Researcher: The binder covers a mostly helical surface of a DUF4157 domain-containing protein from Candidatus Woesebacteria, with loops at its edge.

The target sequence is: MQIPSNVRVKKFPWTILPILSKYSAHAIYPNVYLPRNIYEDLLTKQPNSKNVSILVHEQTHIERQKQLGWLLWGFKYCFIGRFRLNEELEAIKSSMKYLKSKGKYWDTEKSAKSLSGYLYLWCVDFKTAKAKLEKAWSEA

The starting nanobody is: QVQLQESGGGLVQPGGSLRLSCAASGDTGSFLYAGWYRQSPGKQRELVATIIFVGTADHVYSVKGRFTISRENAKNAWYLQMNSLKPEDTGVYYCHAYNARGRDSWGQGTQVTVSS

Backbone model:
């Protein structure tokens, strides 16, 4: 597919932000940063739907950072766990909607473990995360 | 708050072509992706094609073999080119958009009828 102009390949030393992301995409307005393997898959004629959903996830963050202002968004994301949870849920809902439209499934157990773990600074407990994600998936 | 208007449906013979258009108006600035769905009588609505929107001019096209989706940024419009139409393609075609605030927008639908 044609890749949006705000999408960049993630390069060393972006990995100095240990919360982010694992292998993993991140969004700093105005740009999205993807691992090279995901970026290269998106360039193909038939990209993996999961990788497209990652792009959708990060673009949701970009639009919300644009609306709130990226400095304020970044501050609240880093220091306010409830804000972080809400922002991640909105991005996940966008990905869920896209994947469901493609006839794919969302692993709510795996995503609940991730969302309730160290990657998101334990912003929510597992049971609450799983309940919210299951509700979001059913509503997608 | 967002309004979608389909056009381009109608009656066509098998093997023919139609081009559906969707025009968006209102608060269109946050679309993440858009597409087309169809519903045949007695069946559930099914996805036909999707296209990814991002805040730039670059676009992603999803295609179904005989159908091609395209987008026109300056007009907040997207199109479904349907070629080699078959009777099983008959149904109501809905345009759809999804935004960064988590809201779906749907058109009213346009009838496509493929028959001899």
């Amino acid at each position: 597919m044609q890749i949006p102009s705000n999408v960049r390949v993630k390069k060393f030393p972006w990995t100095i932000l240990p919360i982010l992301s694992k292998y993993s995409a991140h969004a700093i307005y105005p740009n999205v940063y993807l691992p090279r393997n995901i970026y290269e898959d998106l360039l193909t004629k038939q990209p993996n739907s999961k990788n497209v959903s990652i792009l959708v996830h990060e673009q949701t963050h970009i639009e919300r950072q644009k609306q709130l202002g990226w400095l304020l968004w970044g501050f609240k994301y880093c220091f306010i766990g409830r804000f972080r949870l809400n922002e991640e849920l909105e991005a996940i809902k966008s990905s869920m909607k896209y994947l469901k439209s493609k006839g794919k499934y969302w692993d709510t157990e795996k995503s609940a473990k991730s969302l309730s773990g160290y990657l998101y600074l334990w912003c929510v407990d597992f049971k609450t995360a799983k309940a919210k994600l299951e509700k979001a998936w059913s509503e997608a | 708050q967002v309004q979608l208007q389909e056009s381009g449906g109608g009656l066509v013979q098998p093997g023919g072509s139609l081009r559906l258009s969707c025009a968006a108006s209102g608060d269109t600035g946050s679309f993440l992706y858009a597409g087309w769905y169809r519903q045949s009588p007695g069946k559930q609505r099914e996805l036909v094609a999707t296209i990814i929107f991002v805040g730039t001019a670059d676009h992603v096209y999803s295609v179904k073999g005989r159908f091609t989706i395209s987008r026109e940024n300056a007009k907040n419009a997207w199109y479904l080119q349907m070629n080699s139409l078959k009777p099983e393609d008959t149904g109501v075609y809905y345009c759809h958009a999804y935004n960064a605030r988590g809201r779906d927008s749907w058109g009213q639908g346009t009838q496509v009828t493929v028959s001899s």

Numbering is sequential along each chain, not by an antibody scheme. How do the two meet?

Modeller: The structures and binding outcomes here are all computer predictions, not measurements. In the binder's CDR1, Leu32 lies against target Gln59 and Thr60, and Tyr33 against target Lys97 and Tyr98. In CDR2, Ile52 meets target Val52 and Tyr98, and Val54 meets target Pro4 and Gln59. CDR3 and framework Leu47 add further contacts. Both chains have a Tyr98.

Researcher: Taking this as the running best, should the Y98E variant be considered a downgrade?

Modeller: Yes, a predicted downgrade. Binder Tyr98, in CDR3, rests on target Ser94 and Lys97, and with glutamate the complex has no reliable pose. An acid near a lysine looks attractive, but the ring's broad contact surface probably matters more.

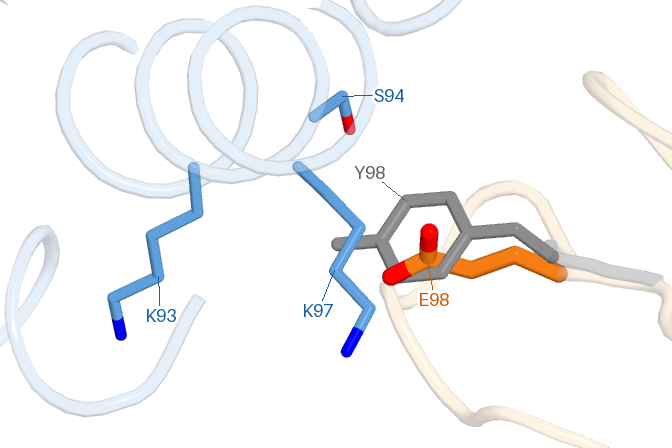
Y98E laid onto the earlier pose near target Lys93, Ser94 and Lys97, with the old side chain gray, the new one orange and target residues blue. Throughout, dashed lines are the polar contacts of just the one model drawn; the discussion ignores those that don't recur across predictions.

Researcher: G29H/L32P/Y33E/G55F: keep or toss?

Modeller: Toss; predicted binding worsens, and the binder's placement becomes uncertain. Binder Gly29 only grazes target Glu63 and Gly55 has no stable contact, but replacing Leu32 and Tyr33 removes substantial CDR1 packing. Proline may also distort the loop. No single mutation can be blamed.

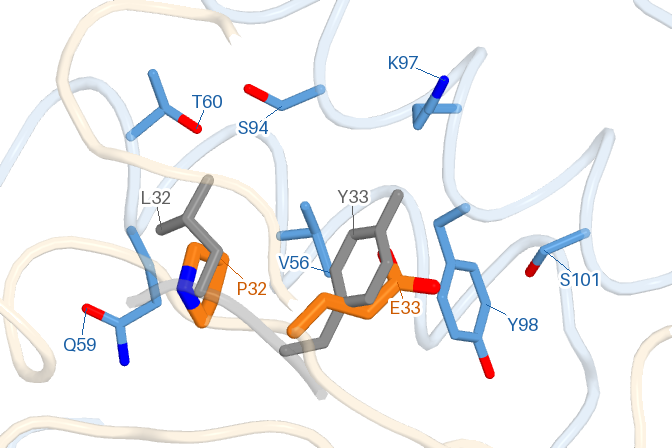
Y33E and L32P laid onto the earlier pose near target Gln59, Thr60, Lys97 and Tyr98.

Researcher: What's the binding verdict on L32F?

Modeller: Unfavorable: weaker predicted binding, with no dependable pose. Phenylalanine stays hydrophobic, so the trouble is probably shape. A rigid ring may not fit where binder Leu32 sits against target Gln59 and Thr60.

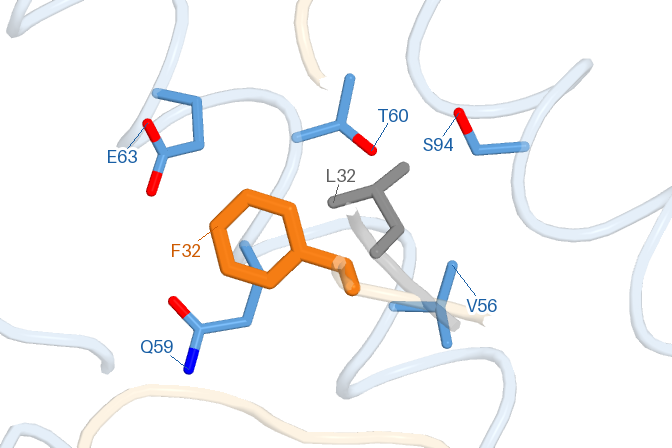
L32F laid onto the earlier pose near target Val56, Gln59 and Thr60.

Researcher: What happens when the binder carries I52L/D104W?

Modeller: Binding is predicted to deteriorate, and the pose is uncertain. Leucine moves the branch point of binder Ile52, which fits against target Val52 and Tyr98. Tryptophan cannot make the salt bridge that Asp104, in CDR3, forms with target Lys97. Either could hurt.

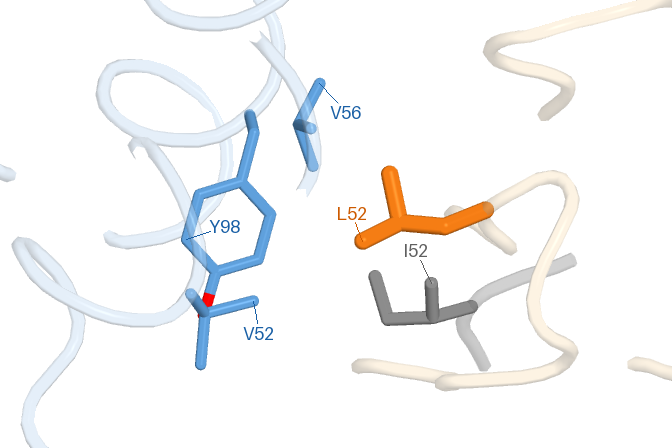
I52L near target Val52, Val56 and Tyr98.

Researcher: Would Y33K bind any differently from the running best?

Modeller: Yes, more weakly in the prediction, with no convincing pose. Binder Tyr33 lies on target Lys97 and Tyr98 and hydrogen-bonds to the latter's backbone. Lysine gives up the ring and would put a positive charge near Lys97, both plausible costs.

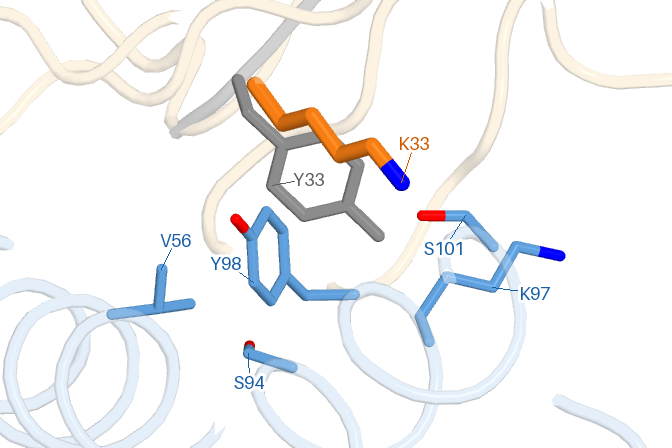
Y33K laid onto the earlier pose near target Ser94, Lys97 and Tyr98.

Researcher: Should D104L count as a downgrade?

Modeller: Yes, a computed downgrade, and the binder finds no clear placement. This time binder Asp104 changes alone. Leucine cannot pair with the charge of target Lys97, which suggests that the salt bridge helps hold the complex together.

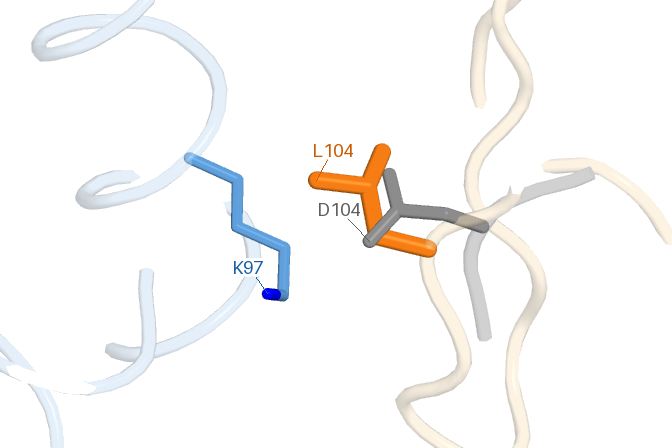
D104L beside target Lys97.

Researcher: A100I: keep or toss, binding-wise?

Modeller: Toss; modelled binding worsens and the pose becomes unreliable. Binder Ala100, in CDR3, sits against target Glu63. A larger, branched hydrophobic group may crowd that acidic side chain.

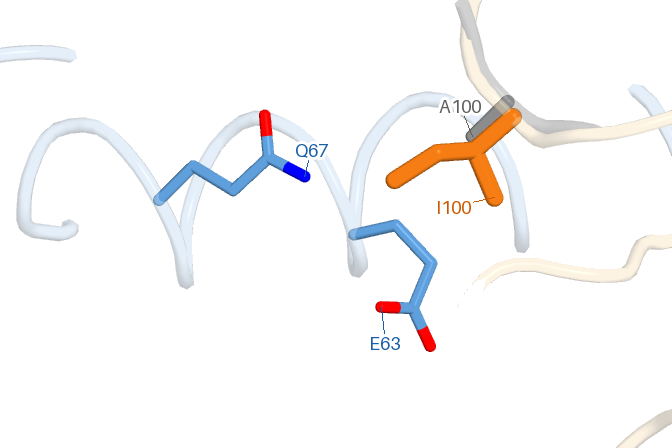
A100I laid onto the earlier pose near target Glu63 and Gln67.

Researcher: What's the verdict on V54T?

Modeller: Favorable: much stronger predicted binding, making it the running best. Binder Val54 touches target Pro4 and Gln59, whereas threonine touches Met1 and Pro4, and the whole pose shifts. Binder Ser30 gains packing and a hydrogen bond with target Glu63, and Tyr33 reaches target Val56. Binder Leu47 leaves target Ser101, and Ile52 leaves target Val52.

Threonine swaps a methyl for a hydroxyl while keeping valine's shape. That polarity may suit the edge by the target's N-terminus, though no hydrogen bond from Thr54 appears to explain the gain.

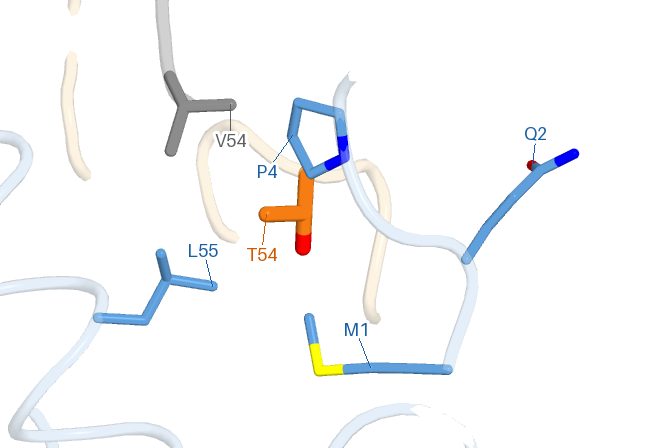
V54T near target Met1, Gln2 and Pro4, with the old binder laid onto the new pose.

Researcher: What happens to binding with Y33F/T56G?

Modeller: It is predicted to improve, and both mutations carry forward. Binder Phe33 keeps the ring against target Val56, Lys97 and Tyr98, while losing tyrosine's hydrogen bonds to the backbone of target Ser94 and Tyr98. Those bonds seem dispensable here. CDR2 position 56 only brushes target Met1, before and after.

Binder Thr50 gains a hydrogen bond to target Lys102, Leu32 reaches target Val56, and Ile52 meets target Met1, while Phe53, Thr54 and Ala100 give up some packing. The credit belongs to the pair.

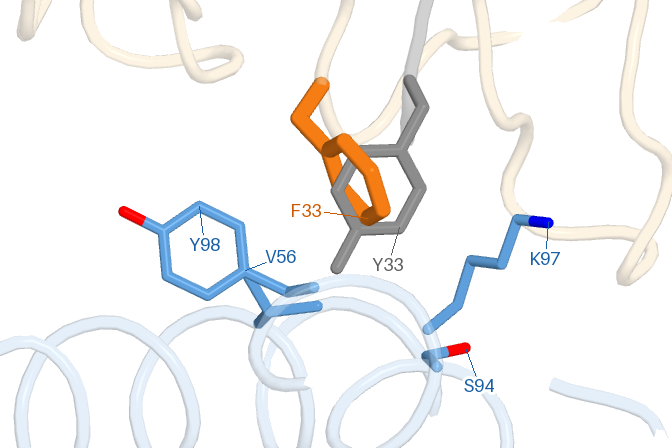
Y33F near target Val56, Ser94, Lys97 and Tyr98.

Researcher: Would T28I/F53L/A57T/G102T bind any differently?

Modeller: Yes, more strongly by prediction, so this becomes the running best. In CDR2, Leu53 keeps phenylalanine's contacts with target Leu55 and Gln59 and adds Pro4. Binder Thr57 makes a backbone-to-backbone hydrogen bond with target Lys45, where alanine had no lasting contact. Binder positions 28 and 102 have no stable contact before or after.

Binder Thr54, Ala100 and Arg101 pick up target Ile3, Thr60 and Gln67 respectively, while Ser30 loses target Glu63 and Ile52 loses target Met1. A better-seated CDR2 is plausible, but no mutation is isolated.

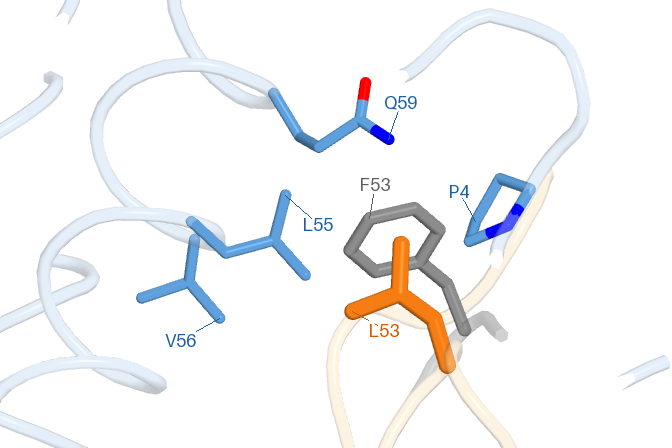
F53L near target Pro4, Leu55, Val56 and Gln59.

Researcher: Is L32E a downgrade from the running best?

Modeller: Yes, a large predicted downgrade, leaving no trustworthy pose. Binder Leu32 now lies on target Val56 and Gln59, and glutamate would press a charge against that partly nonpolar patch. Together with the phenylalanine result, this suggests that both shape and hydrophobicity matter.

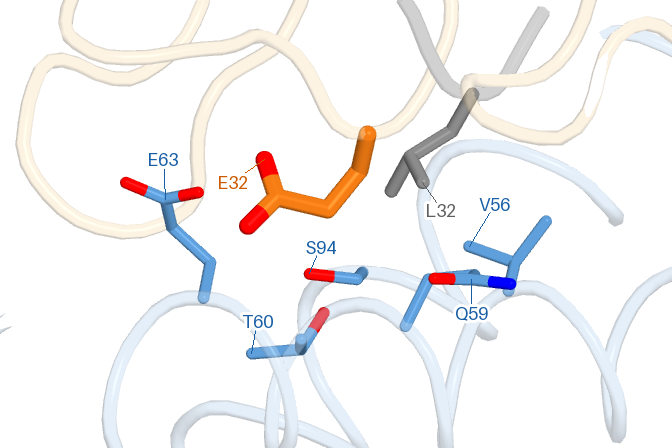
L32E near target Val56, Gln59 and Glu63.

Researcher: T54V: keep or toss?

Modeller: Toss; predicted binding worsens greatly. Binder Thr54 touches target Ile3, while valine goes to Pro4 and the pose shifts. Binder Leu32 loses target Val56, Leu53 loses target Pro4, and Thr50 loses its bond to target Lys102. New packing of binder Ser30 on target Glu63 and Arg103 on target Lys93 apparently cannot compensate. Threonine thus beats valine in both backgrounds, probably by influencing how the whole binder sits.

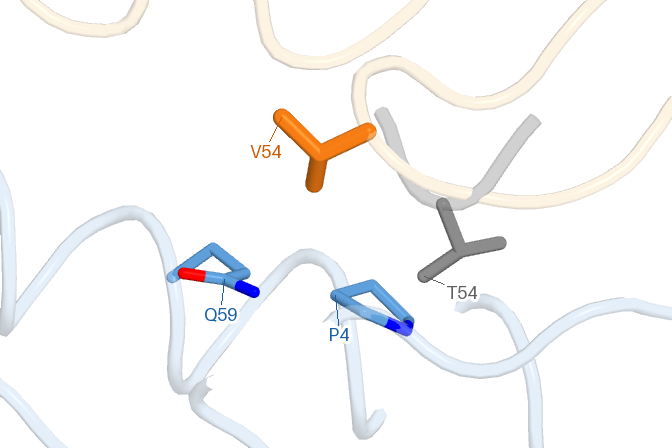
T54V near target Pro4 and Gln59, with the old binder laid onto the new pose.

Researcher: What's the binding verdict on G56R/D58R?

Modeller: Unfavorable: much weaker predicted binding. Binder Gly56 only skims target Lys45 and Pro47, whereas Arg56 touches Met1 and hydrogen-bonds to the Lys45 backbone. Binder Arg58 bonds to the backbone of target Ser101, but aspartate's packing and salt bridge with target Lys102 are gone. Binder Thr50 also loses Lys102, and Leu32 and Ile52 lose target Val56 and Val52 respectively. Added positive charge probably suits this lysine-bearing edge poorly, despite the new bonds.

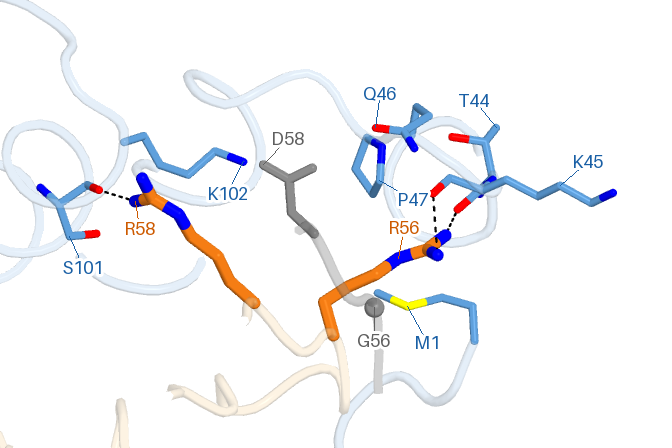
G56R and D58R near target Met1, Lys45, Ser101 and Lys102.

Researcher: What happens when the binder carries F33Y/I52L/G56N/Y98F?

Modeller: Binding is expected to deteriorate sharply, and no pose is credible. The mutations look mild, but together they alter the binder's contacts with target Lys97 and Tyr98 (from Phe33), Val52 and Tyr98 (from Ile52), and Ser94 and Lys97 (from Tyr98). Asparagine also restricts a backbone that Gly56 leaves flexible. The contacts do not identify a culprit.

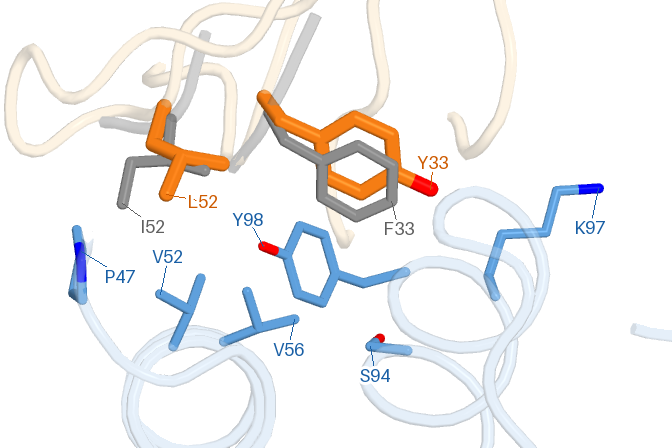
F33Y and I52L near target Val52, Val56, Lys97 and Tyr98.

Researcher: Would I52L/T54V/T57A/R101G bind any differently?

Modeller: Yes, far more weakly in the model. Binder Leu52 retains target Val52 and Tyr98 and adds Met1, but Val54 trades target Ile3 for Pro4, Ala57 lacks the backbone bond to target Lys45, and Gly101 loses target Gln67. Binder Leu53 comes away from target Pro4, Leu55 and Gln59.

Binder Leu47 regains target Ser101 and binder Tyr98 bonds to target Ser94, while Arg103 nears the like charge of target Lys93. Since T54V alone is very costly, the others cannot be judged individually.

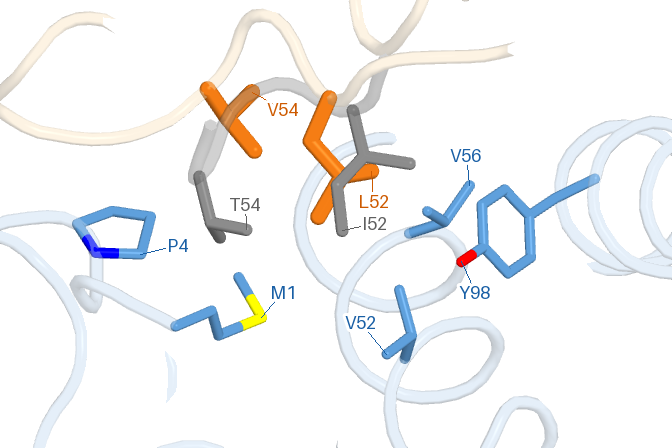
T54V and I52L near target Met1, Pro4, Val52 and Tyr98, with the old binder laid onto the new pose.

Researcher: Should F33W/D58Y/R103I/D104E be considered a downgrade?

Modeller: Yes, a large one by prediction, with the placement unresolved. Tryptophan enlarges the binder's ring against target Lys97 and Tyr98. Tyrosine cannot keep binder Asp58's salt bridge to target Lys102, and isoleucine cannot keep Arg103's salt bridge and backbone bond to target Glu90 or its hydrogen bond to Ser94. Glutamate lengthens the acid facing target Lys97. Lost charge pairing is a likely contributor.

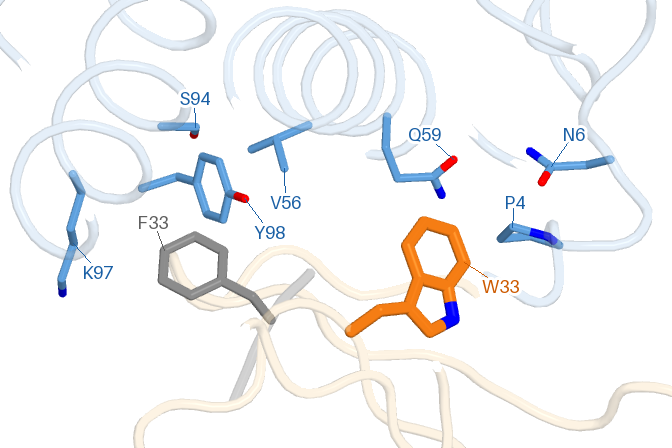
F33W near target Val56, Ser94, Lys97 and Tyr98.

Researcher: F33Y/Y98H: keep or toss?

Modeller: Toss; computed binding worsens greatly. Binder Tyr33 touches target Tyr98 and bonds to its backbone, but loses phenylalanine's contact with Lys97. Binder His98 keeps tyrosine's contacts with target Ser94 and Lys97 and adds a hydrogen bond to Ser94. Poorer ring coverage of Lys97 may outweigh the new bonds, though the contacts only partly explain so large a drop.

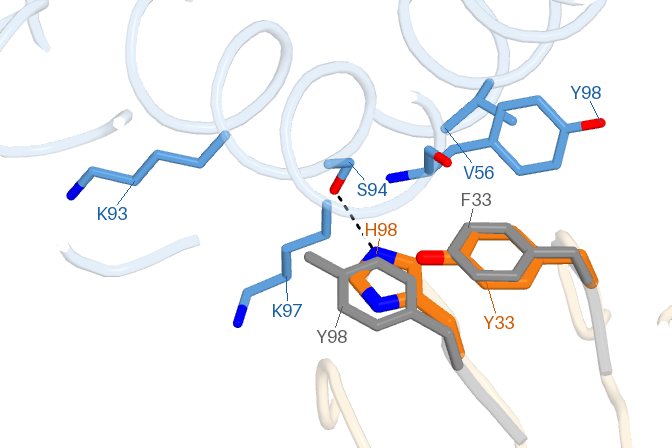
F33Y and Y98H near target Ser94, Lys97 and Tyr98.

Researcher: What's the verdict on N99S?

Modeller: Indifferent: no real change in predicted binding, so the running best stays. Neither asparagine nor serine at this CDR3 position holds a contact with the target, which fits the result.

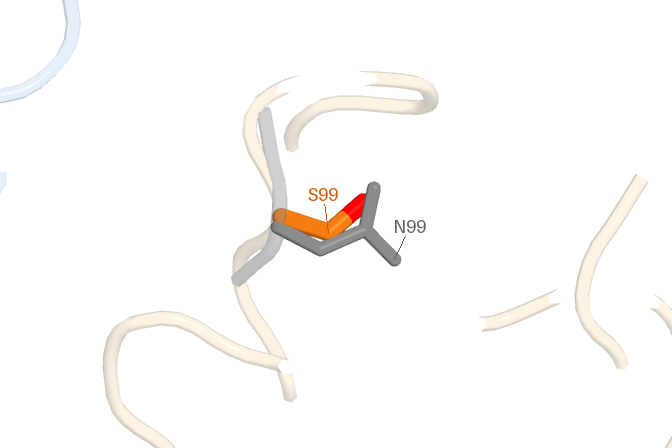
N99S, with no target residue close enough to be drawn.

Researcher: Which design is best overall?

Modeller: The one carrying T28I/Y33F/F53L/V54T/T56G/A57T/G102T, which has a confidently modelled interface and is predicted to bind far better than the start.

Its sequence is: QVQLQESGGGLVQPGGSLRLSCAASGDIGSFLFAGWYRQSPGKQRELVATIILTGGTDHVYSVKGRFTISRENAKNAWYLQMNSLKPEDTGVYYCHAYNARTRDSWGQGTQVTVSS

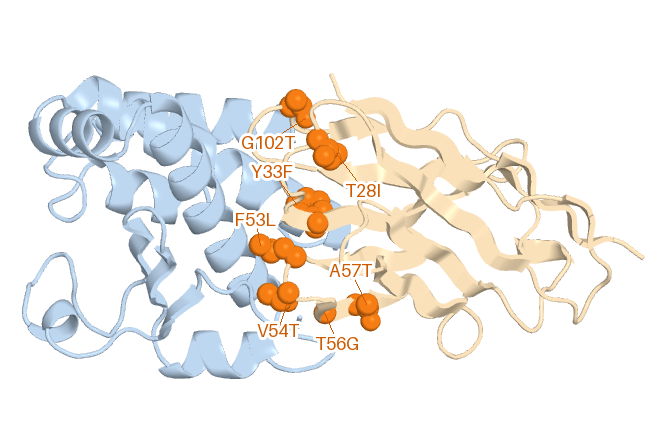
The final complex, with the target pale blue, the binder pale orange and side chains that differ from the start as orange spheres.

Researcher: So what does this target want from a binder?

Modeller: The predictions favor a hydrophobic center. Binder Leu32, Ile52 and Leu53 cover target Val52, Leu55, Val56 and Gln59, while the rings of binder Phe33 and Tyr98 both lie on target Lys97. They favor threonine over valine at binder position 54, beside the target's N-terminus, and a small Ala100 against target Glu63. Phe33, Leu53, Gly56 and Thr57, with its backbone bond to target Lys45, are supported only as parts of combinations.

Around that center, they favor matched charges: binder Asp104 with target Lys97, Asp58 with target Lys102, and Arg103 with target Glu90, though only Asp104 is changed alone. They disfavor charges at binder positions 32, 33 and 98, extra bulk at 32 and 100, and paired arginines at 56 and 58. Extra hydrogen bonds bring no predicted benefit in the variants that give up this packing or charge pairing.